# Shaping a nanobody against ribosomal silencing factor RsfS

The target was ribosomal silencing factor RsfS from Burkholderiales: MSRKPNTLDLAKLEAIIIDALDDMKAQDITVLNTESLTDEFDRVIIASATSNRQTRGAANNVHEKVKENGGDVLSTEGEDTGEWVLVDCGDIVVHIMQAQIRAYYNLEELWDPSR

The starting binder was a 122-residue nanobody: QVQLQESGGGLVQAGGSLRLSCAASGRNVGRIALGWFRQAPGKEREFVAAVRGIDGNTYNADSVKGRFTISRDNAKNTVSLQMNSLKPEDTAVYYCAAALFPIVTPSFFSYWGQGTQVTVSS

Structure prediction before any mutation:
């Protein structure tokens, strides 16, 4: 089962997502270029939040801003708990995580091309 | 890049058992979710079971709950599916799969084996 690319240009999509995360005061925003690691997406964006409410709010703002700009959001996962919310934007997969959850799963180790 | 190789498929009578195995190799195979999907002729591929790499939690589709058990050997990077009380509707090609993240969401399973045929005769 293949994931669909976003209708927005990659650089524009990335900028929209980063702005949406920054508007919600997400911290430690990291962008990983995954083009050399997989054909399924081009970027992973990881951001930290301090509460379940901030995690959900940041994820919702990413969702809203991408759609407002004509882009696609394929799915959102993890909203029930708010410890880790994933927003699948096709070419870019966004992870918003409370800091202890982020440290435990260490997605950077999975998707950092220098590793 | 993850490479997956299934084994253990075959023909079995209804009520019988079969054990599938999948050898996984490649980047971060110990940290990502591994699982099984199946596809019967003319149907969409469906999730069967998965196990996460970090905490070992297992997840089963309702249709196989209580009959199939997924297990993982991290030292050998293998995942196995013990299939008991098999029914003719379990007939399908079974695919080993690996996810892009340490989560079991079906849309993130992107690495696939070649598949192994399981046929359950009535």

The target site combined helical residues (Tyr104, Tyr105, Leu107, Glu109, Leu110, Trp111), strand residues (Val44, Leu74, Glu77, Trp84, Leu86, Asp88, Val93, His95) and loop residues (Thr38, Glu40, Phe41, Gly90, Asn106, Arg115). Numbering runs sequentially along each chain and follows no antibody scheme.

All structures were predicted, and every binding outcome was inferred from them without measurement. Each mutant was made from the running best and compared with it. The starting nanobody, the first running best, could not be placed reliably on RsfS, so its contacts were unknown.

## Positions across the three CDRs

The first mutant changed arginine 31 to histidine in CDR1, with serine 107 to threonine and phenylalanine 108 to serine in CDR3. These substitutions were predicted to weaken binding. The mutant gave up a positive charge and a large aromatic ring, but with no reliable placement, neither loss could be tied to a contact.

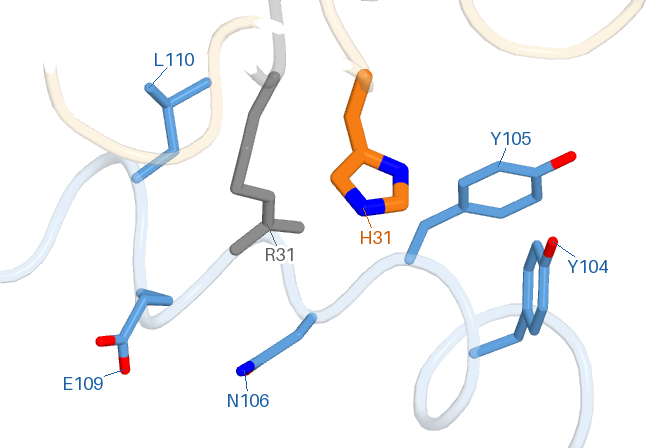
Binder arginine 31 to histidine, with the old side chain gray, the new one orange, and target residues including Tyr105, Glu109 and Leu110 blue. These views use one predicted model apiece and draw its polar contacts as dashes; only those that persist from model to model count as bonds in the text.

Arginine 27 to isoleucine in CDR1 was paired with isoleucine 103 to arginine in CDR3, in effect moving a charge between loops. Under this exchange, computed binding was worse. The binder's position stayed uncertain, which left the decline unexplained.

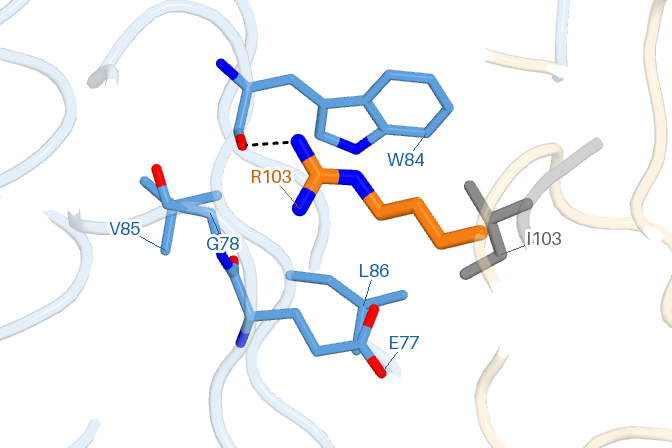
Binder isoleucine 103 to arginine, with target Glu77, Trp84 and Leu86.

Arginine 52 to serine in CDR2 came with phenylalanine 101 to glycine in CDR3. When binding was assessed, this mutant was predicted to bind less strongly than the running best. It too lacked a dependable pose. Both substitutions removed bulk, and glycine also loosens a backbone, so either could have contributed.

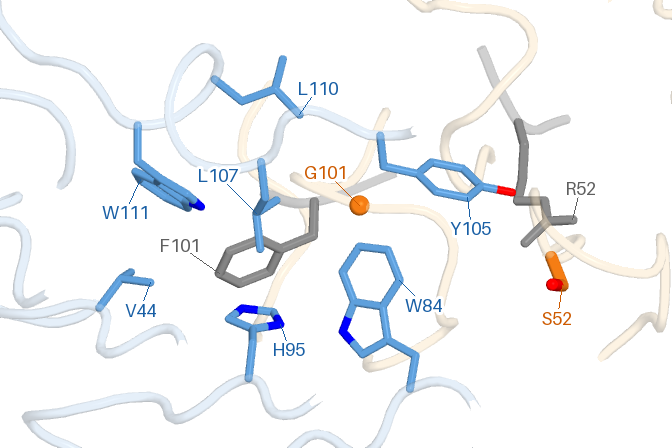
Binder phenylalanine 101 to glycine and arginine 52 to serine, with target Trp84, His95, Tyr105 and Trp111.

Two CDR3 rings were replaced together, phenylalanine 101 to valine and phenylalanine 108 to histidine. By the model's reckoning, this was a weaker binder than the running best. Reduced hydrophobic surface was a possible cause, though no trustworthy contacts supported it.

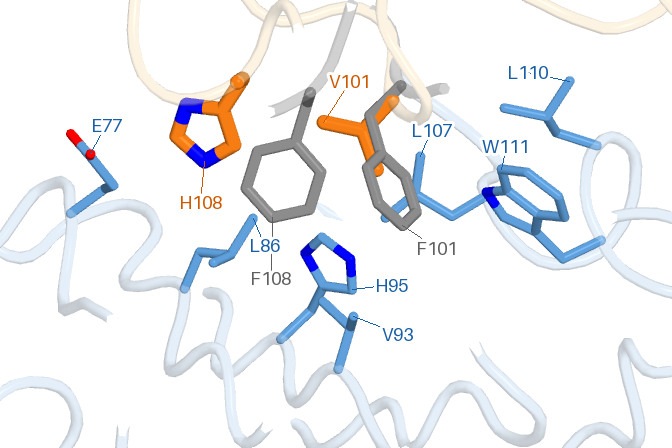
Binder phenylalanine 101 to valine and phenylalanine 108 to histidine, with target Leu86, Val93 and Trp111.

Arginine 27 to aspartate reversed a CDR1 charge, while serine 107 to alanine removed a CDR3 hydroxyl. This binder roughly matched the running best in predicted binding and was not kept. A tie between two poorly placed designs said little about either position.

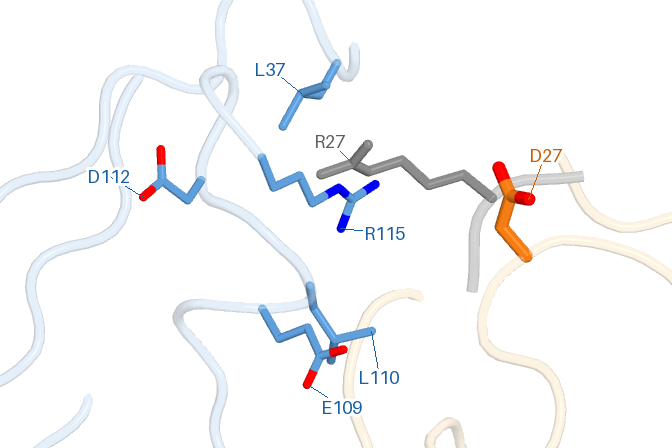
Binder arginine 27 to aspartate, with target Glu109, Asp112 and Arg115.

Isoleucine 54 to arginine in CDR2 was combined with serine 107 to methionine and serine 110 to threonine in CDR3. The prediction was that this was likely a poorer binder than the running best. All three side chains grew and one gained a charge, but no clear interface emerged to show which mattered.

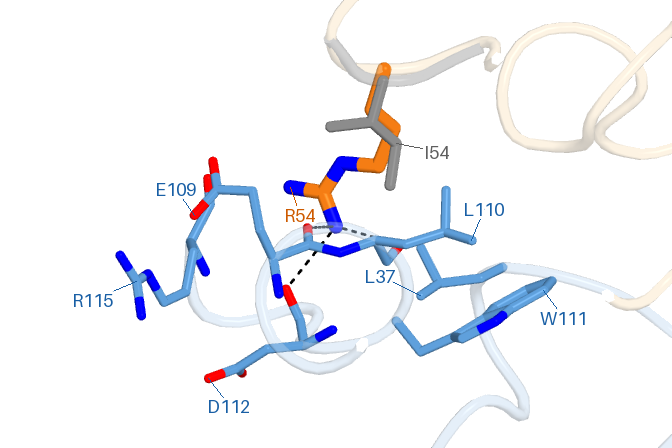
Binder isoleucine 54 to arginine, with the old binder laid onto the new pose and target Glu109, Trp111 and Asp112 drawn.

## CDR3 and its neighbouring loops

Asparagine 28 to phenylalanine added a ring to CDR1, and phenylalanine 101 to leucine took one from CDR3. Together they weakened predicted binding. Leucine preserves hydrophobicity without the flat aromatic face, but the pose remained too doubtful to say whether that counted.

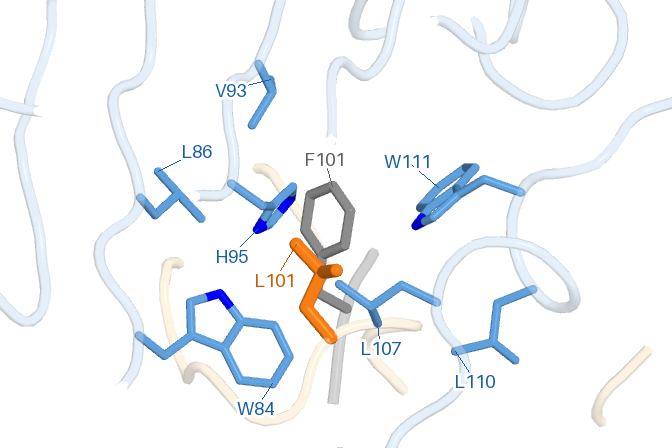
Binder phenylalanine 101 to leucine, with target Leu86, Val93, His95 and Trp111.

Within CDR3, phenylalanine 101 to tryptophan accompanied serine 107 to glutamate. Under these substitutions, modelled binding was essentially unaffected, and the running best stayed. Placement was still unresolved. Keeping an aromatic ring at 101 may have avoided the earlier declines, although the accompanying substitutions differed each time.

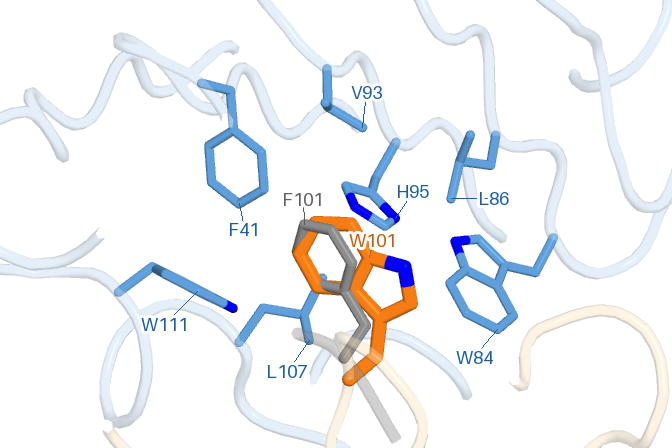
Binder phenylalanine 101 to tryptophan, with target Phe41, Trp84, His95 and Trp111.

Arginine 52 to asparagine in CDR2 joined isoleucine 103 to glycine and phenylalanine 108 to leucine in CDR3. On assessment, the mutant was expected to bind about as strongly as the running best, and it was set aside. Without a credible pose, there may have been little packing for these smaller residues to lose.

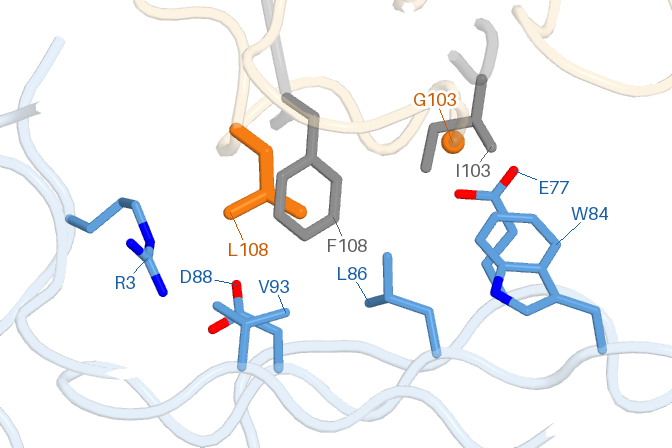
Binder phenylalanine 108 to leucine and isoleucine 103 to glycine, with target Trp84, Leu86 and Val93.

Another mutant carried arginine 27 to histidine in CDR1, plus phenylalanine 108 to tyrosine and serine 110 to aspartate in CDR3. The model rated it a weaker binder than the running best. Its net charge was more negative, which might suit an acidic target poorly, but there were no dependable contacts to consult.

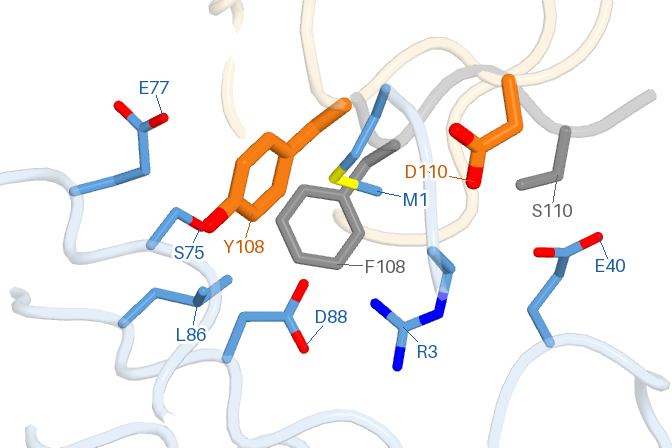
Binder phenylalanine 108 to tyrosine and serine 110 to aspartate, with target Arg3, Glu77, Leu86 and Asp88.

Isoleucine 32 to leucine in CDR1 and isoleucine 54 to leucine in CDR2 each exchanged a side chain for its isomer. This binder was predicted to outbind the running best by a wide margin, and it became the new running best.

A well-defined pose now appeared. Binder Leu32 lay against target Leu110, and binder Leu54 against target Tyr104 and Tyr105. Leucine branches one carbon farther from the backbone than isoleucine, which may have helped the loops settle onto these hydrophobic helical residues. Neither substitution was tested alone, so the credit belonged to the pair.

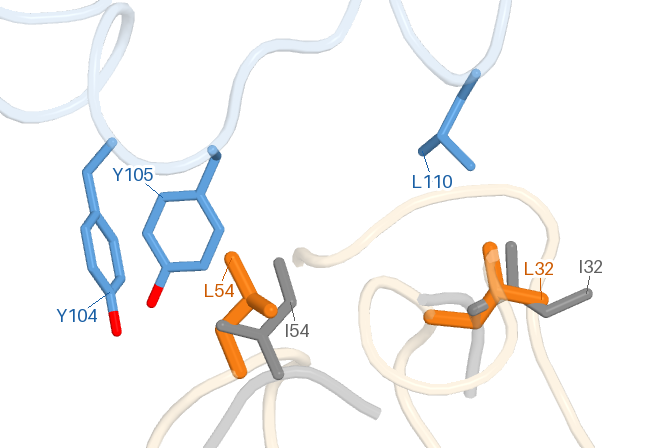
Binder isoleucine 54 to leucine and isoleucine 32 to leucine, with target Tyr104, Tyr105 and Leu110.

## Around target Phe41, Tyr105 and Trp111

Tyrosine 59 to histidine in CDR2 was made with phenylalanine 101 to serine in CDR3. Binder Tyr59 had made no lasting contact with RsfS, whereas binder Phe101 had nestled among target Phe41, Val44, Leu86, Val93, His95 and Trp111. The prediction pointed to a far poorer binder than the running best.

The defined pose was lost. A small polar serine could hardly fill that largely hydrophobic pocket, making it the likelier cause, in keeping with the earlier declines when 101 was glycine, valine or leucine. An indirect effect of binder His59 remained possible.

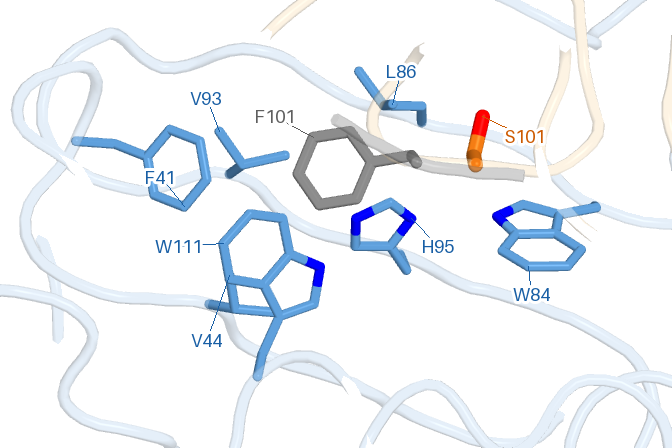
Binder phenylalanine 101 to serine, with target Phe41, Val44, Val93, His95 and Trp111.

Arginine 31 to isoleucine in CDR1 came with leucine 54 to phenylalanine and aspartate 55 to glutamate in CDR2. Binder Arg31 had hydrogen-bonded to the backbone of target Tyr105 and rested against target Glu109 and Leu110. Binder Leu54 had met target Tyr104 and Tyr105, while binder Asp55 only grazed that Tyr104. The substitutions greatly weakened predicted binding.

The mutant could not be placed with confidence. Isoleucine has no side-chain donor to replace arginine's hydrogen bond, and the larger residues at 54 and 55 may have crowded the target tyrosines. These effects could not be separated.

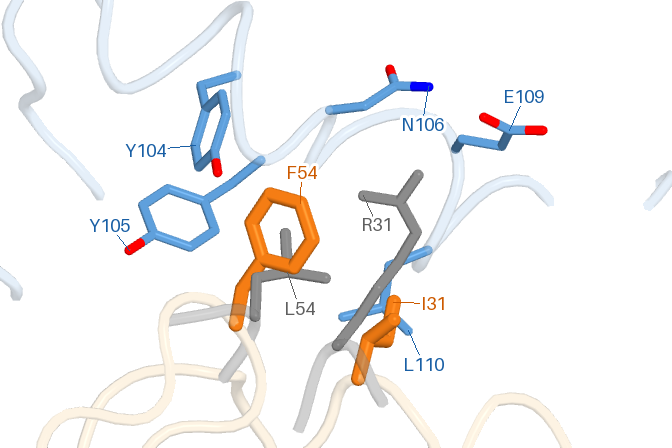
Binder arginine 31 to isoleucine and leucine 54 to phenylalanine, with target Tyr104, Tyr105, Glu109 and Leu110.

In CDR3, leucine 100 to valine was paired with proline 102 to lysine. Binder Leu100 had contacted target Glu40, Phe41 and Trp111, with a hydrogen bond from its backbone to Trp111. Binder Pro102 had sat among target Trp84, Tyr105, Leu107 and Leu110. Under these substitutions, computed binding was much worse.

No reliable pose survived. Valine shortened the reach at 100, while lysine removed proline's backbone restraint and brought a charge into nonpolar surroundings. Either could plausibly have unseated the loop.

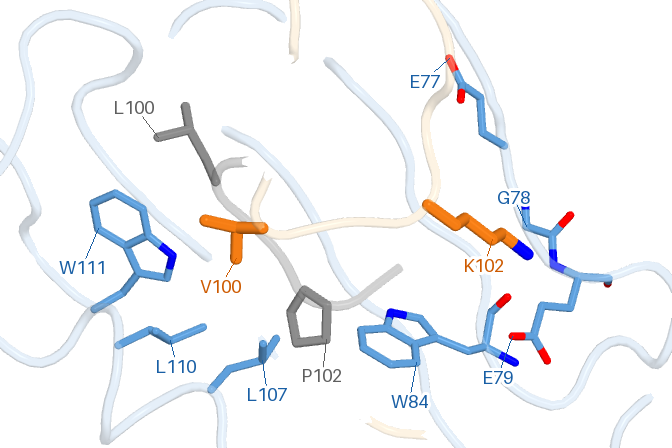
Binder leucine 100 to valine and proline 102 to lysine, with the mutant laid onto the earlier design's pose and target Trp84, Leu107 and Trp111 drawn.

Leucine 100 to phenylalanine and phenylalanine 101 to isoleucine shifted the aromatic ring back one position in CDR3. Both original residues had pressed against target Phe41 and Trp111. When assessed, the mutant was predicted to bind far less strongly than the running best.

Its placement became uncertain even though overall hydrophobicity hardly changed. This suggested that the surface discriminated by shape: a ring at 100 may have been too bulky, or isoleucine may have filled the pocket at 101 poorly.

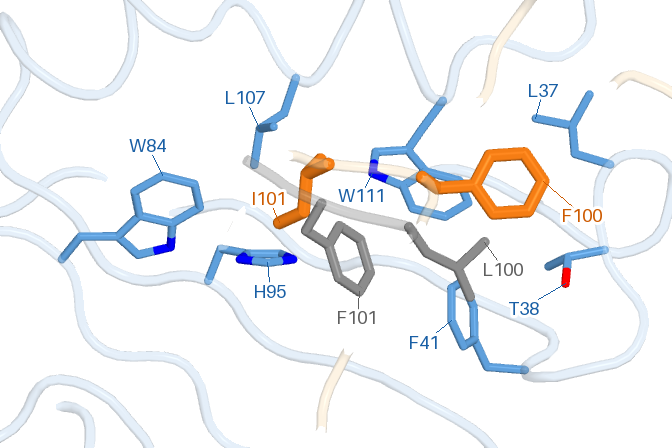
Binder phenylalanine 101 to isoleucine and leucine 100 to phenylalanine, with target Phe41, His95 and Trp111.

Glycine 53 to tyrosine in CDR2 accompanied valine 104 to proline in CDR3. Binder Gly53 had only brushed target Tyr105, and binder Val104 had just reached target Glu77. By the model's reckoning, this was a much weaker binder than the running best.

The pose dissolved, which the loss of such light contacts did not explain. Tyrosine may have found no room where glycine had been, or proline may have bent CDR3 out of shape.

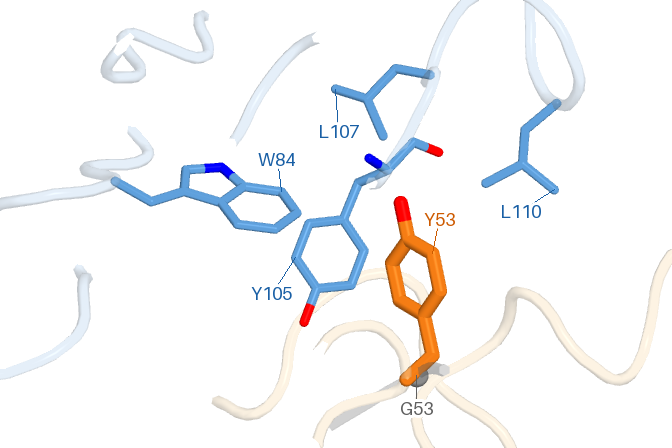
Binder glycine 53 to tyrosine, with the mutant laid onto the earlier design's pose and target Trp84, Tyr105 and Leu110 drawn.

## Along the target's strands

Arginine 52 to tryptophan in CDR2 was combined with threonine 105 to valine in CDR3. Binder Arg52 had formed a salt bridge with target Glu83, and binder Thr105 had leaned on target Glu77. This binder was predicted to outbind the running best, and both substitutions were carried forward.

Binder Trp52 gave up the salt bridge and settled against target Trp84 and Tyr105, while binder Val105 kept the Glu77 contact. Elsewhere, binder Phe101 lost touch with target Leu86, and binder Phe108 with target Phe41. Burying aromatic surface may have outweighed these losses, since solvent-exposed salt bridges often contribute little. The smaller serine and asparagine tried earlier at 52 offered no such surface. The valine could also have helped.

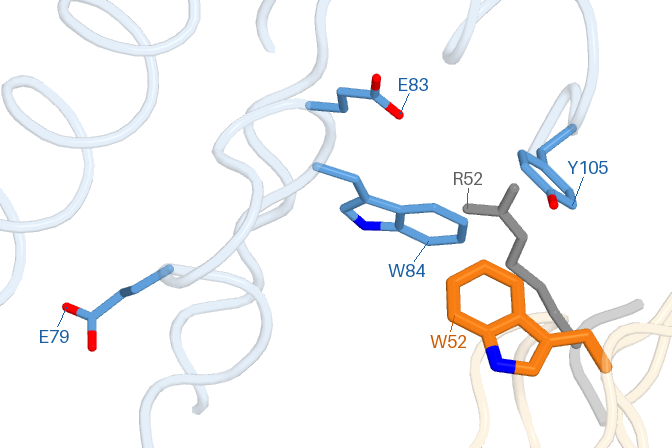
Binder arginine 52 to tryptophan, with target Glu83, Trp84 and Tyr105.

Isoleucine 103 to leucine, proline 106 to glutamate and serine 107 to arginine were made together in CDR3. Binder Ile103 had touched target Trp84, while binder Pro106 and Ser107 had no consistent partners. The prediction marked this as likely a better binder than the running best, and all three were kept.

Binder Leu103 reached both target Trp84 and Leu86. Binder Arg107 formed a salt bridge with target Asp88 and a hydrogen bond to the backbone of target Gly90, while binder Glu106 stayed clear of RsfS. Binder Phe108 regained target Phe41 and left target Arg3. Arginine offered a long, positively charged side chain, unlike the threonine, alanine, methionine and glutamate tried at 107 in the starting design. Its polar contacts and leucine's wider packing were both plausible sources of the gain.

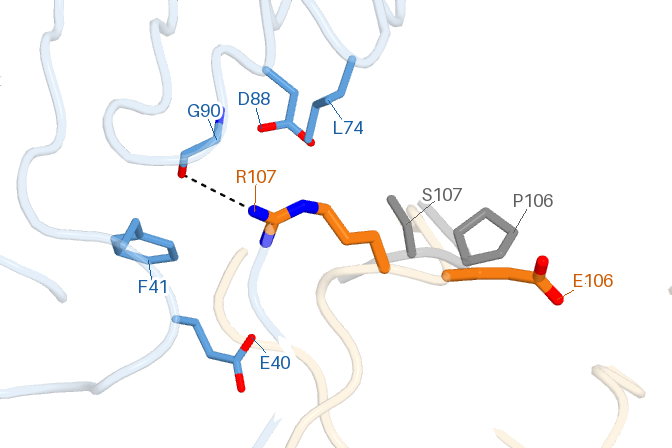
Binder serine 107 to arginine and proline 106 to glutamate, with target Leu74, Asp88 and Gly90.

## The interface as a whole

That mutant was the best design overall, with a confidently modelled interface and far better predicted binding than the start: QVQLQESGGGLVQAGGSLRLSCAASGRNVGRLALGWFRQAPGKEREFVAAVWGLDGNTYNADSVKGRFTISRDNAKNTVSLQMNSLKPEDTAVYYCAAALFPLVVERFFSYWGQGTQVTVSS

It carried Leu32, Trp52, Leu54, Leu103, Val105, Glu106 and Arg107 in place of the starting residues.

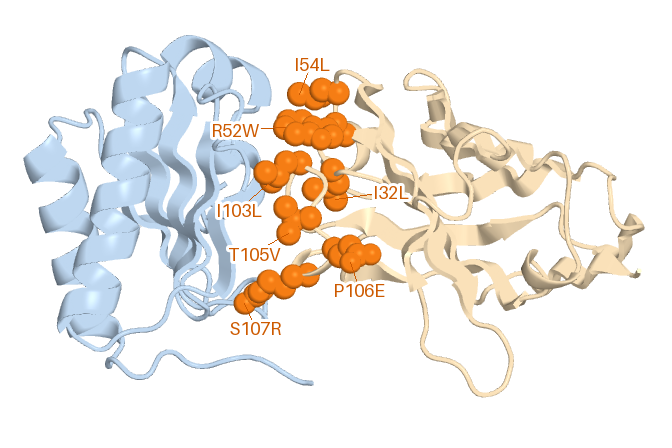
The whole final complex, with the target pale blue, the binder pale orange, and side chains that differ from the start as orange spheres.

The predictions favored a closely fitted hydrophobic centre supplied by CDR3. This meant leucine at binder 100 against target Phe41 and Trp111, phenylalanine at 101 in the adjoining pocket, and proline at 102 among target Trp84, Tyr105, Leu107 and Leu110. Binder Leu103 and Phe108 extended the packing across the strands around target Leu86.

Beside this centre, they favored leucine at binder 32 against target Leu110, leucine at 54 against target Tyr104 and Tyr105, and tryptophan at 52 against target Trp84 and Tyr105. Polar residues suited the rim, where binder Arg27 paired with target Glu109, binder Arg107 paired with target Asp88, and binder Arg31 and Asp55 hydrogen-bonded to target Tyr105.

Because substitutions always came in groups, the cautions rested on combinations. The predictions disfavored designs that removed the ring at binder 101, resized Leu100, put a charge at 102, lost Arg31, added bulk at 53 or 54, or placed proline at 104. Overall, they favored hydrophobic side chains of the appropriate shape at the centre, with positive charges meeting the target's acidic rim.